Student: What is the target, and where does the antibody sit on it?

Tutor: It is translation initiation factor IF-1 from Candidatus Nasuia deltocephalinicola. The antibody Fv sits mainly on one loop and its flanking strands.

Student: Here is the target sequence: MYNKSDIINKKKGLKTSEAKVIECLPGNIYKVLLKNNKNPITGYLSGNMVRNYIKLIKDDIVIVEFSLLDSNRCRIVFRK

And here is the starting antibody: VH: QVQLQESGPGLVKPSETLSLTCTVSGFPVNSYSLHWVRQAPGKGLEWLGVILGNGKKHYNTPFTSRLTISVDTSKNQFSLKLSSVTAADTAVYYCARSFLGSFDHWGQGTLVTVSS VL: EIVLTQSPDFQSVTPKEKVTITCRASQSVGGDLHWYQQKPDQSPKLLIKHADILQSGIPSRFSGSGSGTDFTLTINSLEAEDAATYYCQQAYELPVTFGQGTKLEIK

The two are predicted to dock like this:
Amino acid sequence: MYNKSDIINKKKGLKTSEAKVIECLPGNIYKVLLKNNKNPITGYLSGNMVRNYIKLIKDDIVIVEFSLLDSNRCRIVFRK
Amino acid sequence: QVQLQESGPGLVKPSETLSLTCTVSGFPVNSYSLHWVRQAPGKGLEWLGVILGNGKKHYNTPFTSRLTISVDTSKNQFSLKLSSVTAADTAVYYCARSFLGSFDHWGQGTLVTVSS
Amino acid sequence: EIVLTQSPDFQSVTPKEKVTITCRASQSVGGDLHWYQQKPDQSPKLLIKHADILQSGIPSRFSGSGSGTDFTLTINSLEAEDAATYYCQQAYELPVTFGQGTKLEIK
Repeated sequence: MYNKSDIINKKKGLKTSEAKVIECLPGNIYKVLLKNNKNPITGYLSGNMVRNYIKLIKDDIVIVEFSLLDSNRCRIVFRK
Repeated sequence: QVQLQESGPGLVKPSETLSLTCTVSGFPVNSYSLHWVRQAPGKGLEWLGVILGNGKKHYNTPFTSRLTISVDTSKNQFSLKLSSVTAADTAVYYCARSFLGSFDHWGQGTLVTVSS
Repeated sequence: EIVLTQSPDFQSVTPKEKVTITCRASQSVGGDLHWYQQKPDQSPKLLIKHADILQSGIPSRFSGSGSGTDFTLTINSLEAEDAATYYCQQAYELPVTFGQGTKLEIK
């Protein structure tokens, strides 16, 4: 599988994964589907992506950060 | 606008059950991981447990037999019950929200004293 | 269980000096190390998340560094309001753990 250490915006000590944008919500919020999950979770754009005016659309592939404690939420850090 | 606030009795007798409620606002109670952390007077912070957004729970090892964390989505609250308390359970109890491993919002804390 | 050991336990410091507090983890936590400030009779306040990311609203005199097992919180030019107890915390694995705390006082 992917070596997540090669992703340029990866945070140290957080797990990362690819995800697909399945819905765009107000406020730089997105529903995303991780490759191992059958239920979408809520993704929030990183501060850096917001500052650079990044807007995502349905079916975009993104890199997300998450913690073992976050079952319903992640942070979006990169658009592929 | 995110707020957490603890409530419950400040005095509990030994051997009884300590019961606290955390009322959250600014986000749905089942949308973030929610934790209980305590601090005995003059001591450090001790993590008690968490309830995840999907309802899964994890308790710190010393508390697995005595601790129950539950959620009430209709009231936007989550709660702690700690059974069979002793003086060692006297502490300030905090509820807190986590995201990506850090606790970004805390309640103001409530002191619970276990005394005869 | 990952034990976090802070150093020093206590430090009395002159205003405007640089302060360094360390946190050592008993095993690697990667970058999952966070710092809190707690003033008397207050709840903890998040200062630094993920080793080196300054939380919004926190003065820039605070900074963090480290990865793996060795982490540092730095206060450049200490202010009087920085008198507090400081804690490190990890959630890399359960149970979540905190360091024992470092109390800073102002001379």

How should I read the comparisons?

Tutor: Structures and binding changes alike are computed predictions, not measurements. Each mutant is compared with the template, the best design so far. HC and LC mark heavy and light chain residues, numbered sequentially along each chain. The target's loop runs from Leu68 to Asn72.

Student: Judge HC Gly53 to Asp: does predicted binding drop?

Tutor: No, it climbs. In CDR-H2, glycine offers only a backbone hydrogen bond to target Ser71. Aspartate bonds to that serine's side chain and backbone and forms a salt bridge with target Arg73, which probably outweighs having target Asp70's negative charge nearby. The pose shifts, costing HC Asn30 and Asn54 their backbone bonds while HC Leu100 gains packing. This mutant becomes the template.

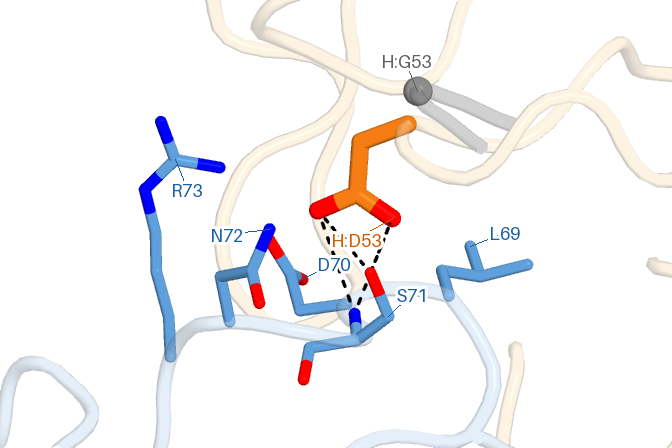
HC Gly53 to Asp, with the old binder laid onto the new pose, the old residue gray, the new one orange and target Leu69 through Arg73 blue. Dashes in these pictures mark polar contacts in a single prediction; only those that persist from model to model count as bonds in the text.

Student: Rate HC Phe99 to Ile: helps, hurts, or neutral?

Tutor: Neutral, by prediction. The CDR-H3 ring rests against target Tyr44 and Arg73, whereas isoleucine just grazes target Asp70. The aromatic ring seems dispensable, but the template stays as it is.

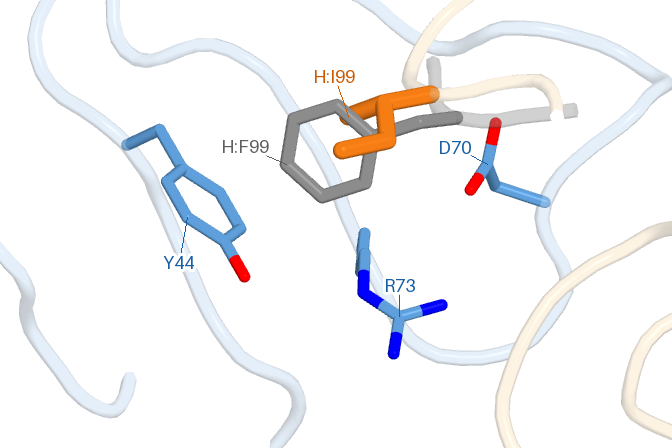
HC Phe99 to Ile beside target Tyr44, Asp70 and Arg73.

Student: Is the LC Ala91 to Leu mutant predicted to bind more strongly than the template?

Tutor: No, more weakly. Both side chains meet target Leu69 from CDR-L3, but with leucine the pose moves. HC His35 loses target Leu69, and HC Asp53 loses its salt bridge. The extra bulk probably does not fit, so alanine stays.

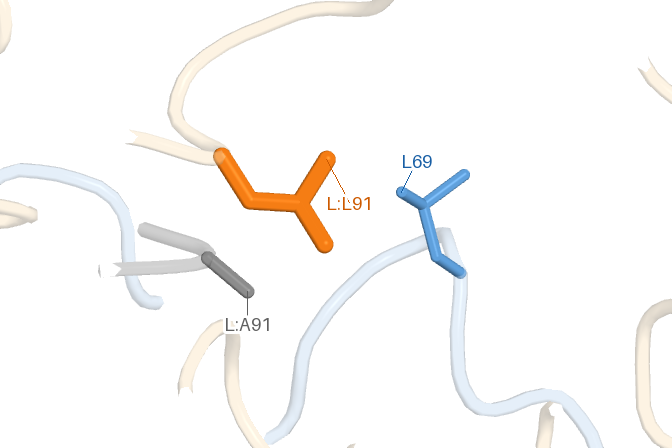
LC Ala91 to Leu beside target Leu69.

Student: Is HC Ser33 to Phe together with HC Phe99 to Arg an improvement?

Tutor: No, it is predicted to be a large step backward. In the template, Ser33 of CDR-H1 hydrogen bonds to the backbone of target Leu69, and HC Phe99 lies against target Tyr44 and Arg73. The mutant has no reliable pose, so its contacts are unknown. Phenylalanine cannot make serine's bond, and arginine might repel target Arg73, but neither substitution can be blamed alone.

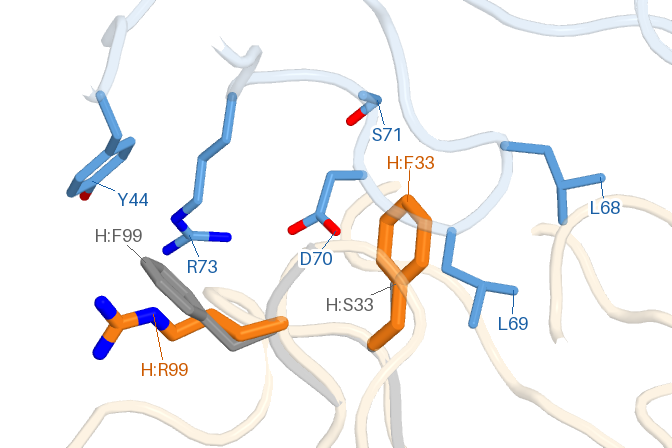
HC Ser33 to Phe and HC Phe99 to Arg, laid onto the template's pose near target Tyr44, Leu69 and Arg73.

Student: In the model, does HC Phe99 to Leu with LC Glu93 to Thr tighten or loosen the complex?

Tutor: It tightens the modelled complex, and both substitutions enter the template. Leucine keeps target Tyr44 but gives up target Arg73, while either residue at LC 93, in CDR-L3, only brushes target Leu68. Contacts also disappear elsewhere, including a hydrogen bond from LC His50 to target Arg75. These changes do not explain the gain or show which substitution supplies it.

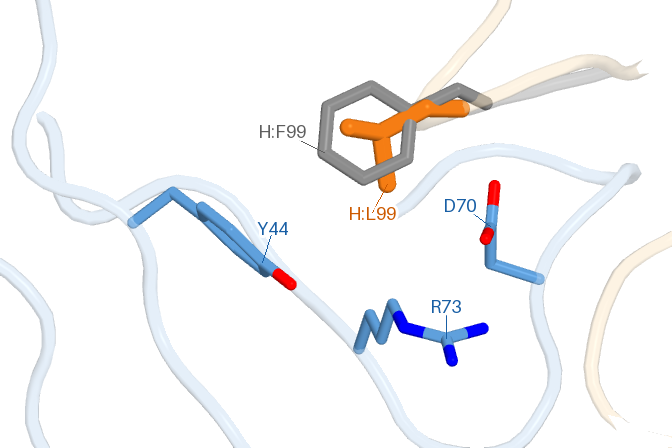
HC Phe99 to Leu beside target Tyr44, Asp70 and Arg73.

Student: Does LC Ile53 to Asp compromise recognition of the target?

Tutor: No, predicted recognition improves. Isoleucine in CDR-L2 simply leans on target Gly47, in a helix. Aspartate keeps that contact and adds a hydrogen bond to the glycine's backbone, while LC Leu94 regains target Leu68. A polar partner plausibly suits this exposed backbone better. The template takes the aspartate.

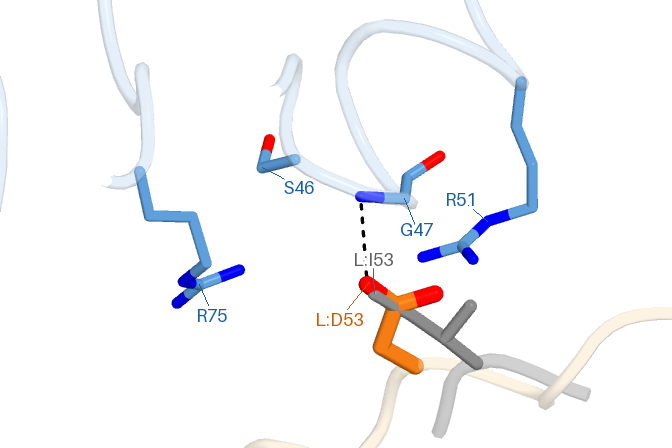
LC Ile53 to Asp near target Ser46, Gly47, Arg51 and Arg75.

Student: Judge HC Ser98 to Asp: is binding expected to drop?

Tutor: Yes, it drops, so serine stays. This CDR-H3 serine hardly reaches target Leu69. Aspartate makes fuller contact there but comes close to target Asp70, and HC His35 loses its hold on target Leu69. Repulsion between the two acids is a likely cost.

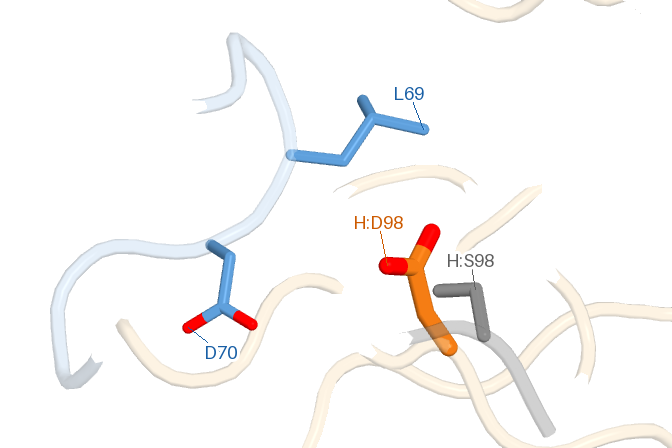
HC Ser98 to Asp beside target Leu69 and Asp70.

Student: How does LC Leu54 to Ile rate: helpful, harmful, or neutral?

Tutor: Neutral in the model, so it is not adopted. Neither residue at this CDR-L2 position keeps a lasting contact with the target, and their chemistry is much alike.

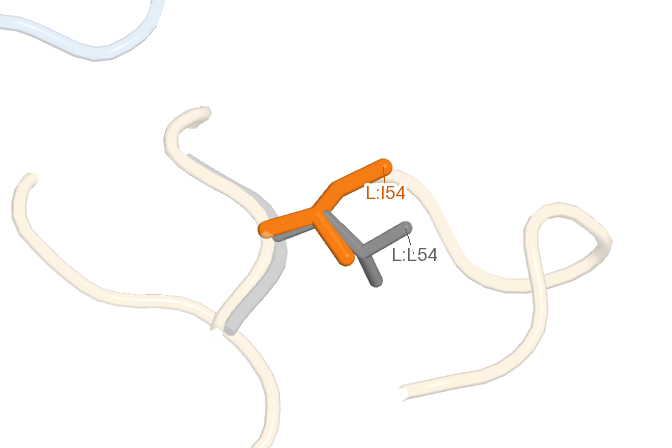
LC Leu54 to Ile, with no target residue near enough to draw.

Student: Is the LC Gly31 to Glu mutant a stronger binder than the template?

Tutor: No, it is predicted to be equivalent. Glycine in CDR-L1 has no consistent partner. Glutamate forms a salt bridge with target Arg75 but also approaches target Glu65, and LC Leu94 slips off target Leu68. The gain and the costs may cancel. Glycine stays.

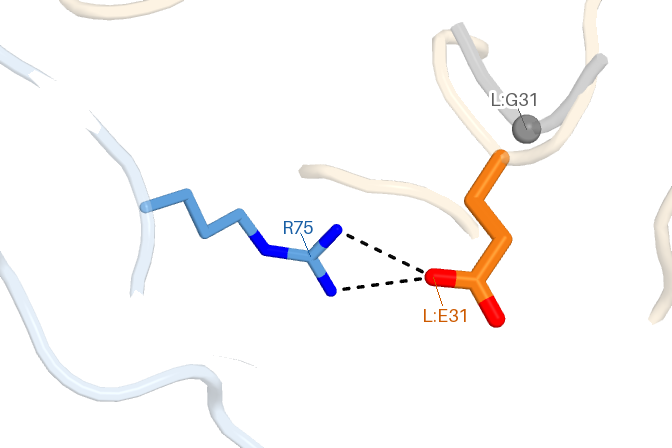
LC Gly31 to Glu beside target Arg75.

Student: Does HC Leu100 to Arg improve on the template?

Tutor: No, predicted binding takes a large step backward. From CDR-H3, leucine nestles among target Tyr44, Asp70, Arg73, Cys74 and Arg75, and its backbone hydrogen bonds to that Asp70. Arginine keeps the bond but packs against only target Tyr44 and Arg75. A long, positive side chain is probably unwelcome beside two target arginines.

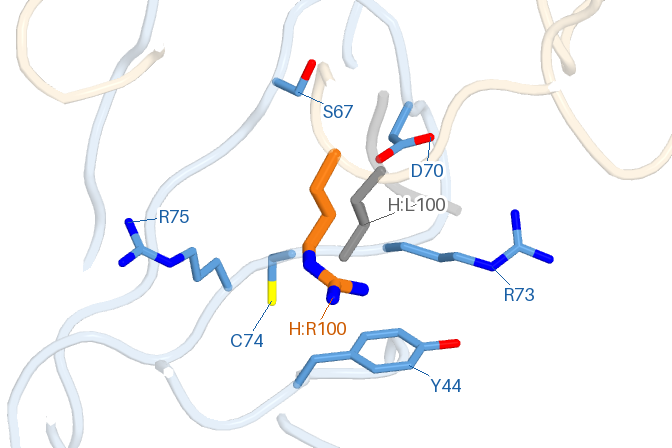
HC Leu100 to Arg among target Tyr44, Asp70, Arg73 and Arg75.

Student: In the model, does HC Leu100 to Gly tighten or loosen the complex?

Tutor: Neither; it holds about as well, and leucine stays. Glycine loses all of leucine's packing but keeps the backbone bond to target Asp70, and HC Asp53 gains hydrogen bonds to target Asn72, which may compensate. This suggests that arginine's penalty comes more from its charge or size than from lost packing.

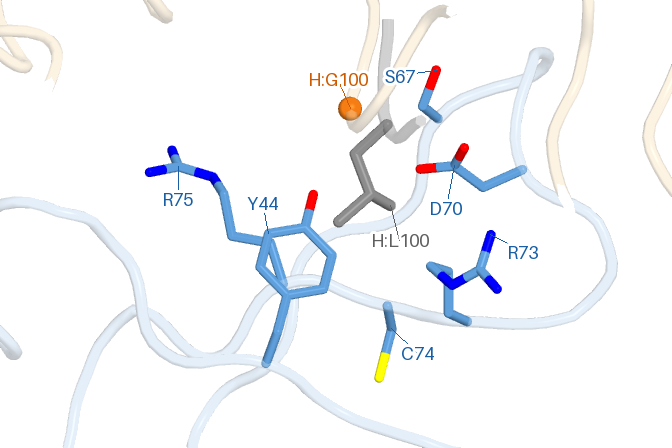
HC Leu100 to Gly among target Tyr44, Asp70, Arg73 and Arg75.

Student: Does LC Tyr92 to Val compromise recognition?

Tutor: No, predicted recognition is essentially unaffected. The CDR-L3 tyrosine touches target Gly13 and Leu14 and hydrogen bonds to the glycine's backbone. Valine retains only the packing against target Gly13, so the rest apparently adds little. The template is unchanged.

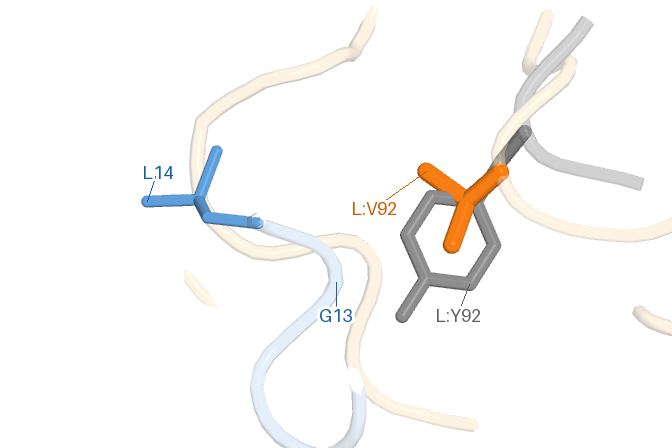
LC Tyr92 to Val beside target Gly13 and Leu14.

Student: Judge HC Asp53 to Ile with HC Gly101 to Ile: does computed binding drop?

Tutor: Yes, steeply. Isoleucine at HC 53 touches target Arg73 but cannot form the salt bridge or the bonds to target Ser71. At HC 101, in CDR-H3, a backbone bond to target Ser67 gives way to contact with target Leu69. The pose shifts, and HC Tyr32, Ser33 and His35 all lose contacts. Lost polar bonds and added bulk could both contribute, and this pair cannot separate them.

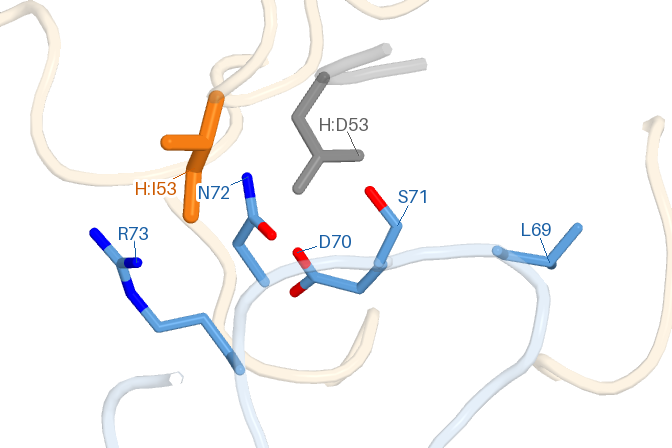
HC Asp53 to Ile beside target Leu69 through Arg73.

Student: Rate HC Ser33 to Asp with HC Ser98 to Tyr: helps, hurts, or neutral?

Tutor: It hurts predicted binding badly. HC 33 trades its bond to the backbone of target Leu69 for a negative charge near target Asp70. Tyrosine reaches farther than serine, bonding to target Ser67 and pressing on target Leu69 and Asp70, while HC His35 loses that Leu69. Repulsion, crowding or both may be responsible.

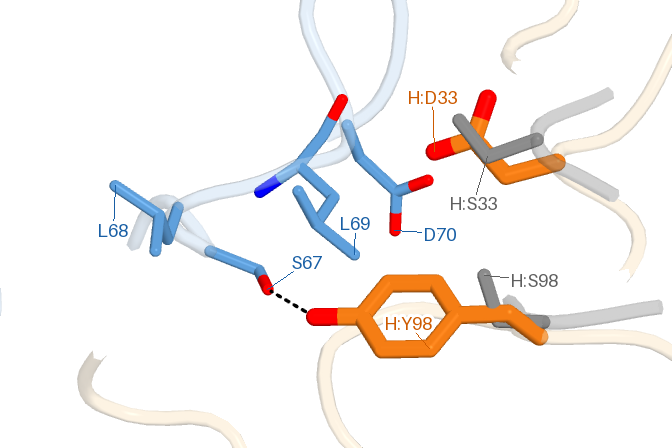
HC Ser33 to Asp and HC Ser98 to Tyr beside target Ser67 through Asp70.

Student: Is the LC Thr93 to Asp mutant a stronger binder?

Tutor: No, the model finds it equivalent, and threonine stays. Both residues merely skim target Leu68, which may be why the added charge matters little.

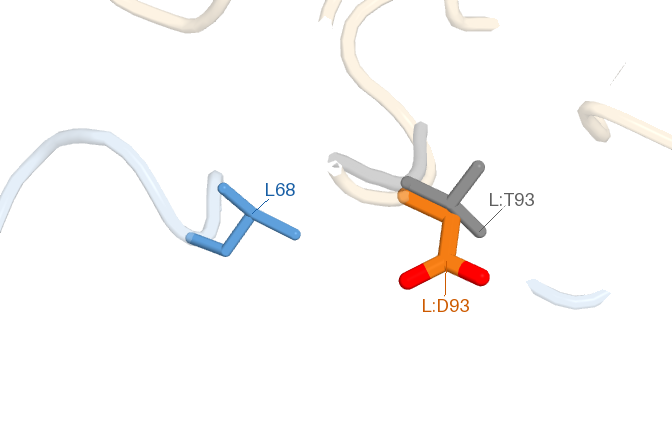
LC Thr93 to Asp beside target Leu68.

Student: Is LC His50 to Phe an improvement over the template?

Tutor: No, predicted binding is on par, so histidine stays. Either ring lies against target Arg75 from CDR-L2, suggesting that histidine's polar atoms are not needed in this template.

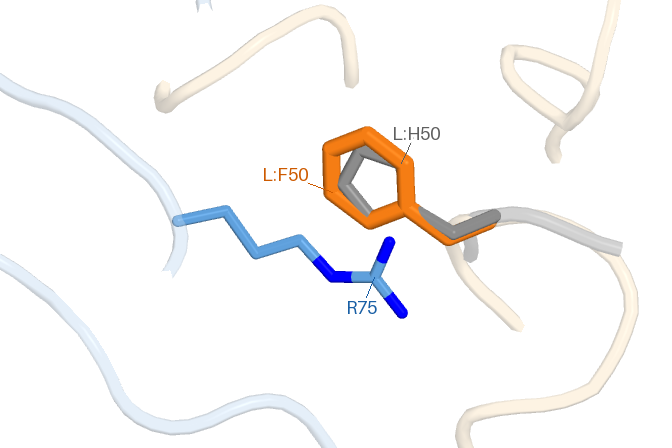
LC His50 to Phe beside target Arg75.

Student: Which design ranks best overall?

Tutor: The one carrying HC Gly53 to Asp, HC Phe99 to Leu, LC Ile53 to Asp and LC Glu93 to Thr. It is predicted to bind far better than the start, with a confidently modelled interface. Its sequence is: VH: QVQLQESGPGLVKPSETLSLTCTVSGFPVNSYSLHWVRQAPGKGLEWLGVILDNGKKHYNTPFTSRLTISVDTSKNQFSLKLSSVTAADTAVYYCARSLLGSFDHWGQGTLVTVSS VL: EIVLTQSPDFQSVTPKEKVTITCRASQSVGGDLHWYQQKPDQSPKLLIKHADDLQSGIPSRFSGSGSGTDFTLTINSLEAEDAATYYCQQAYTLPVTFGQGTKLEIK

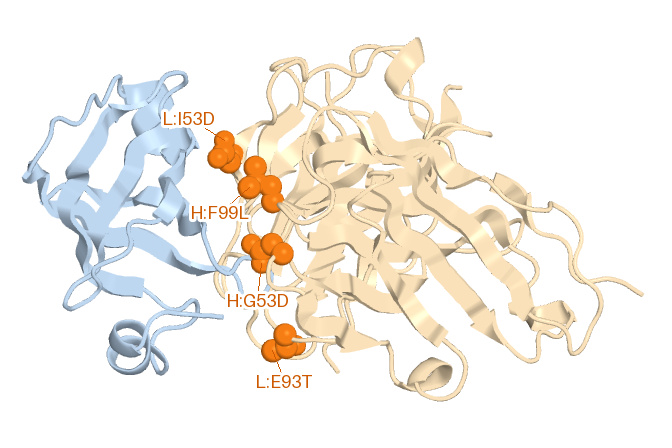
The whole final complex, with the target pale blue, the antibody pale orange and side chains that differ from the start as orange spheres.

Student: So what does this target want from a binder?

Tutor: The predictions favor well-placed polar partners: aspartate at HC 53 for target Ser71 and Arg73, and aspartate at LC 53 for the backbone of target Gly47. Around target Leu69, they favor keeping small residues, namely LC Ala91 and HC Ser98, with HC His35 still in contact. HC Ser33 and Gly101 also look worth keeping, though that evidence comes from paired substitutions.

Leucine suits HC 99 and HC 100, against target Tyr44, although glycine serves about as well at HC 100 and keeps the backbone bond to target Asp70. LC 31, 50, 54, 92 and 93 show some latitude. The predictions argue against bulk at LC 91, arginine at HC 100, and an acid near target Asp70 that lacks a compensating positive partner.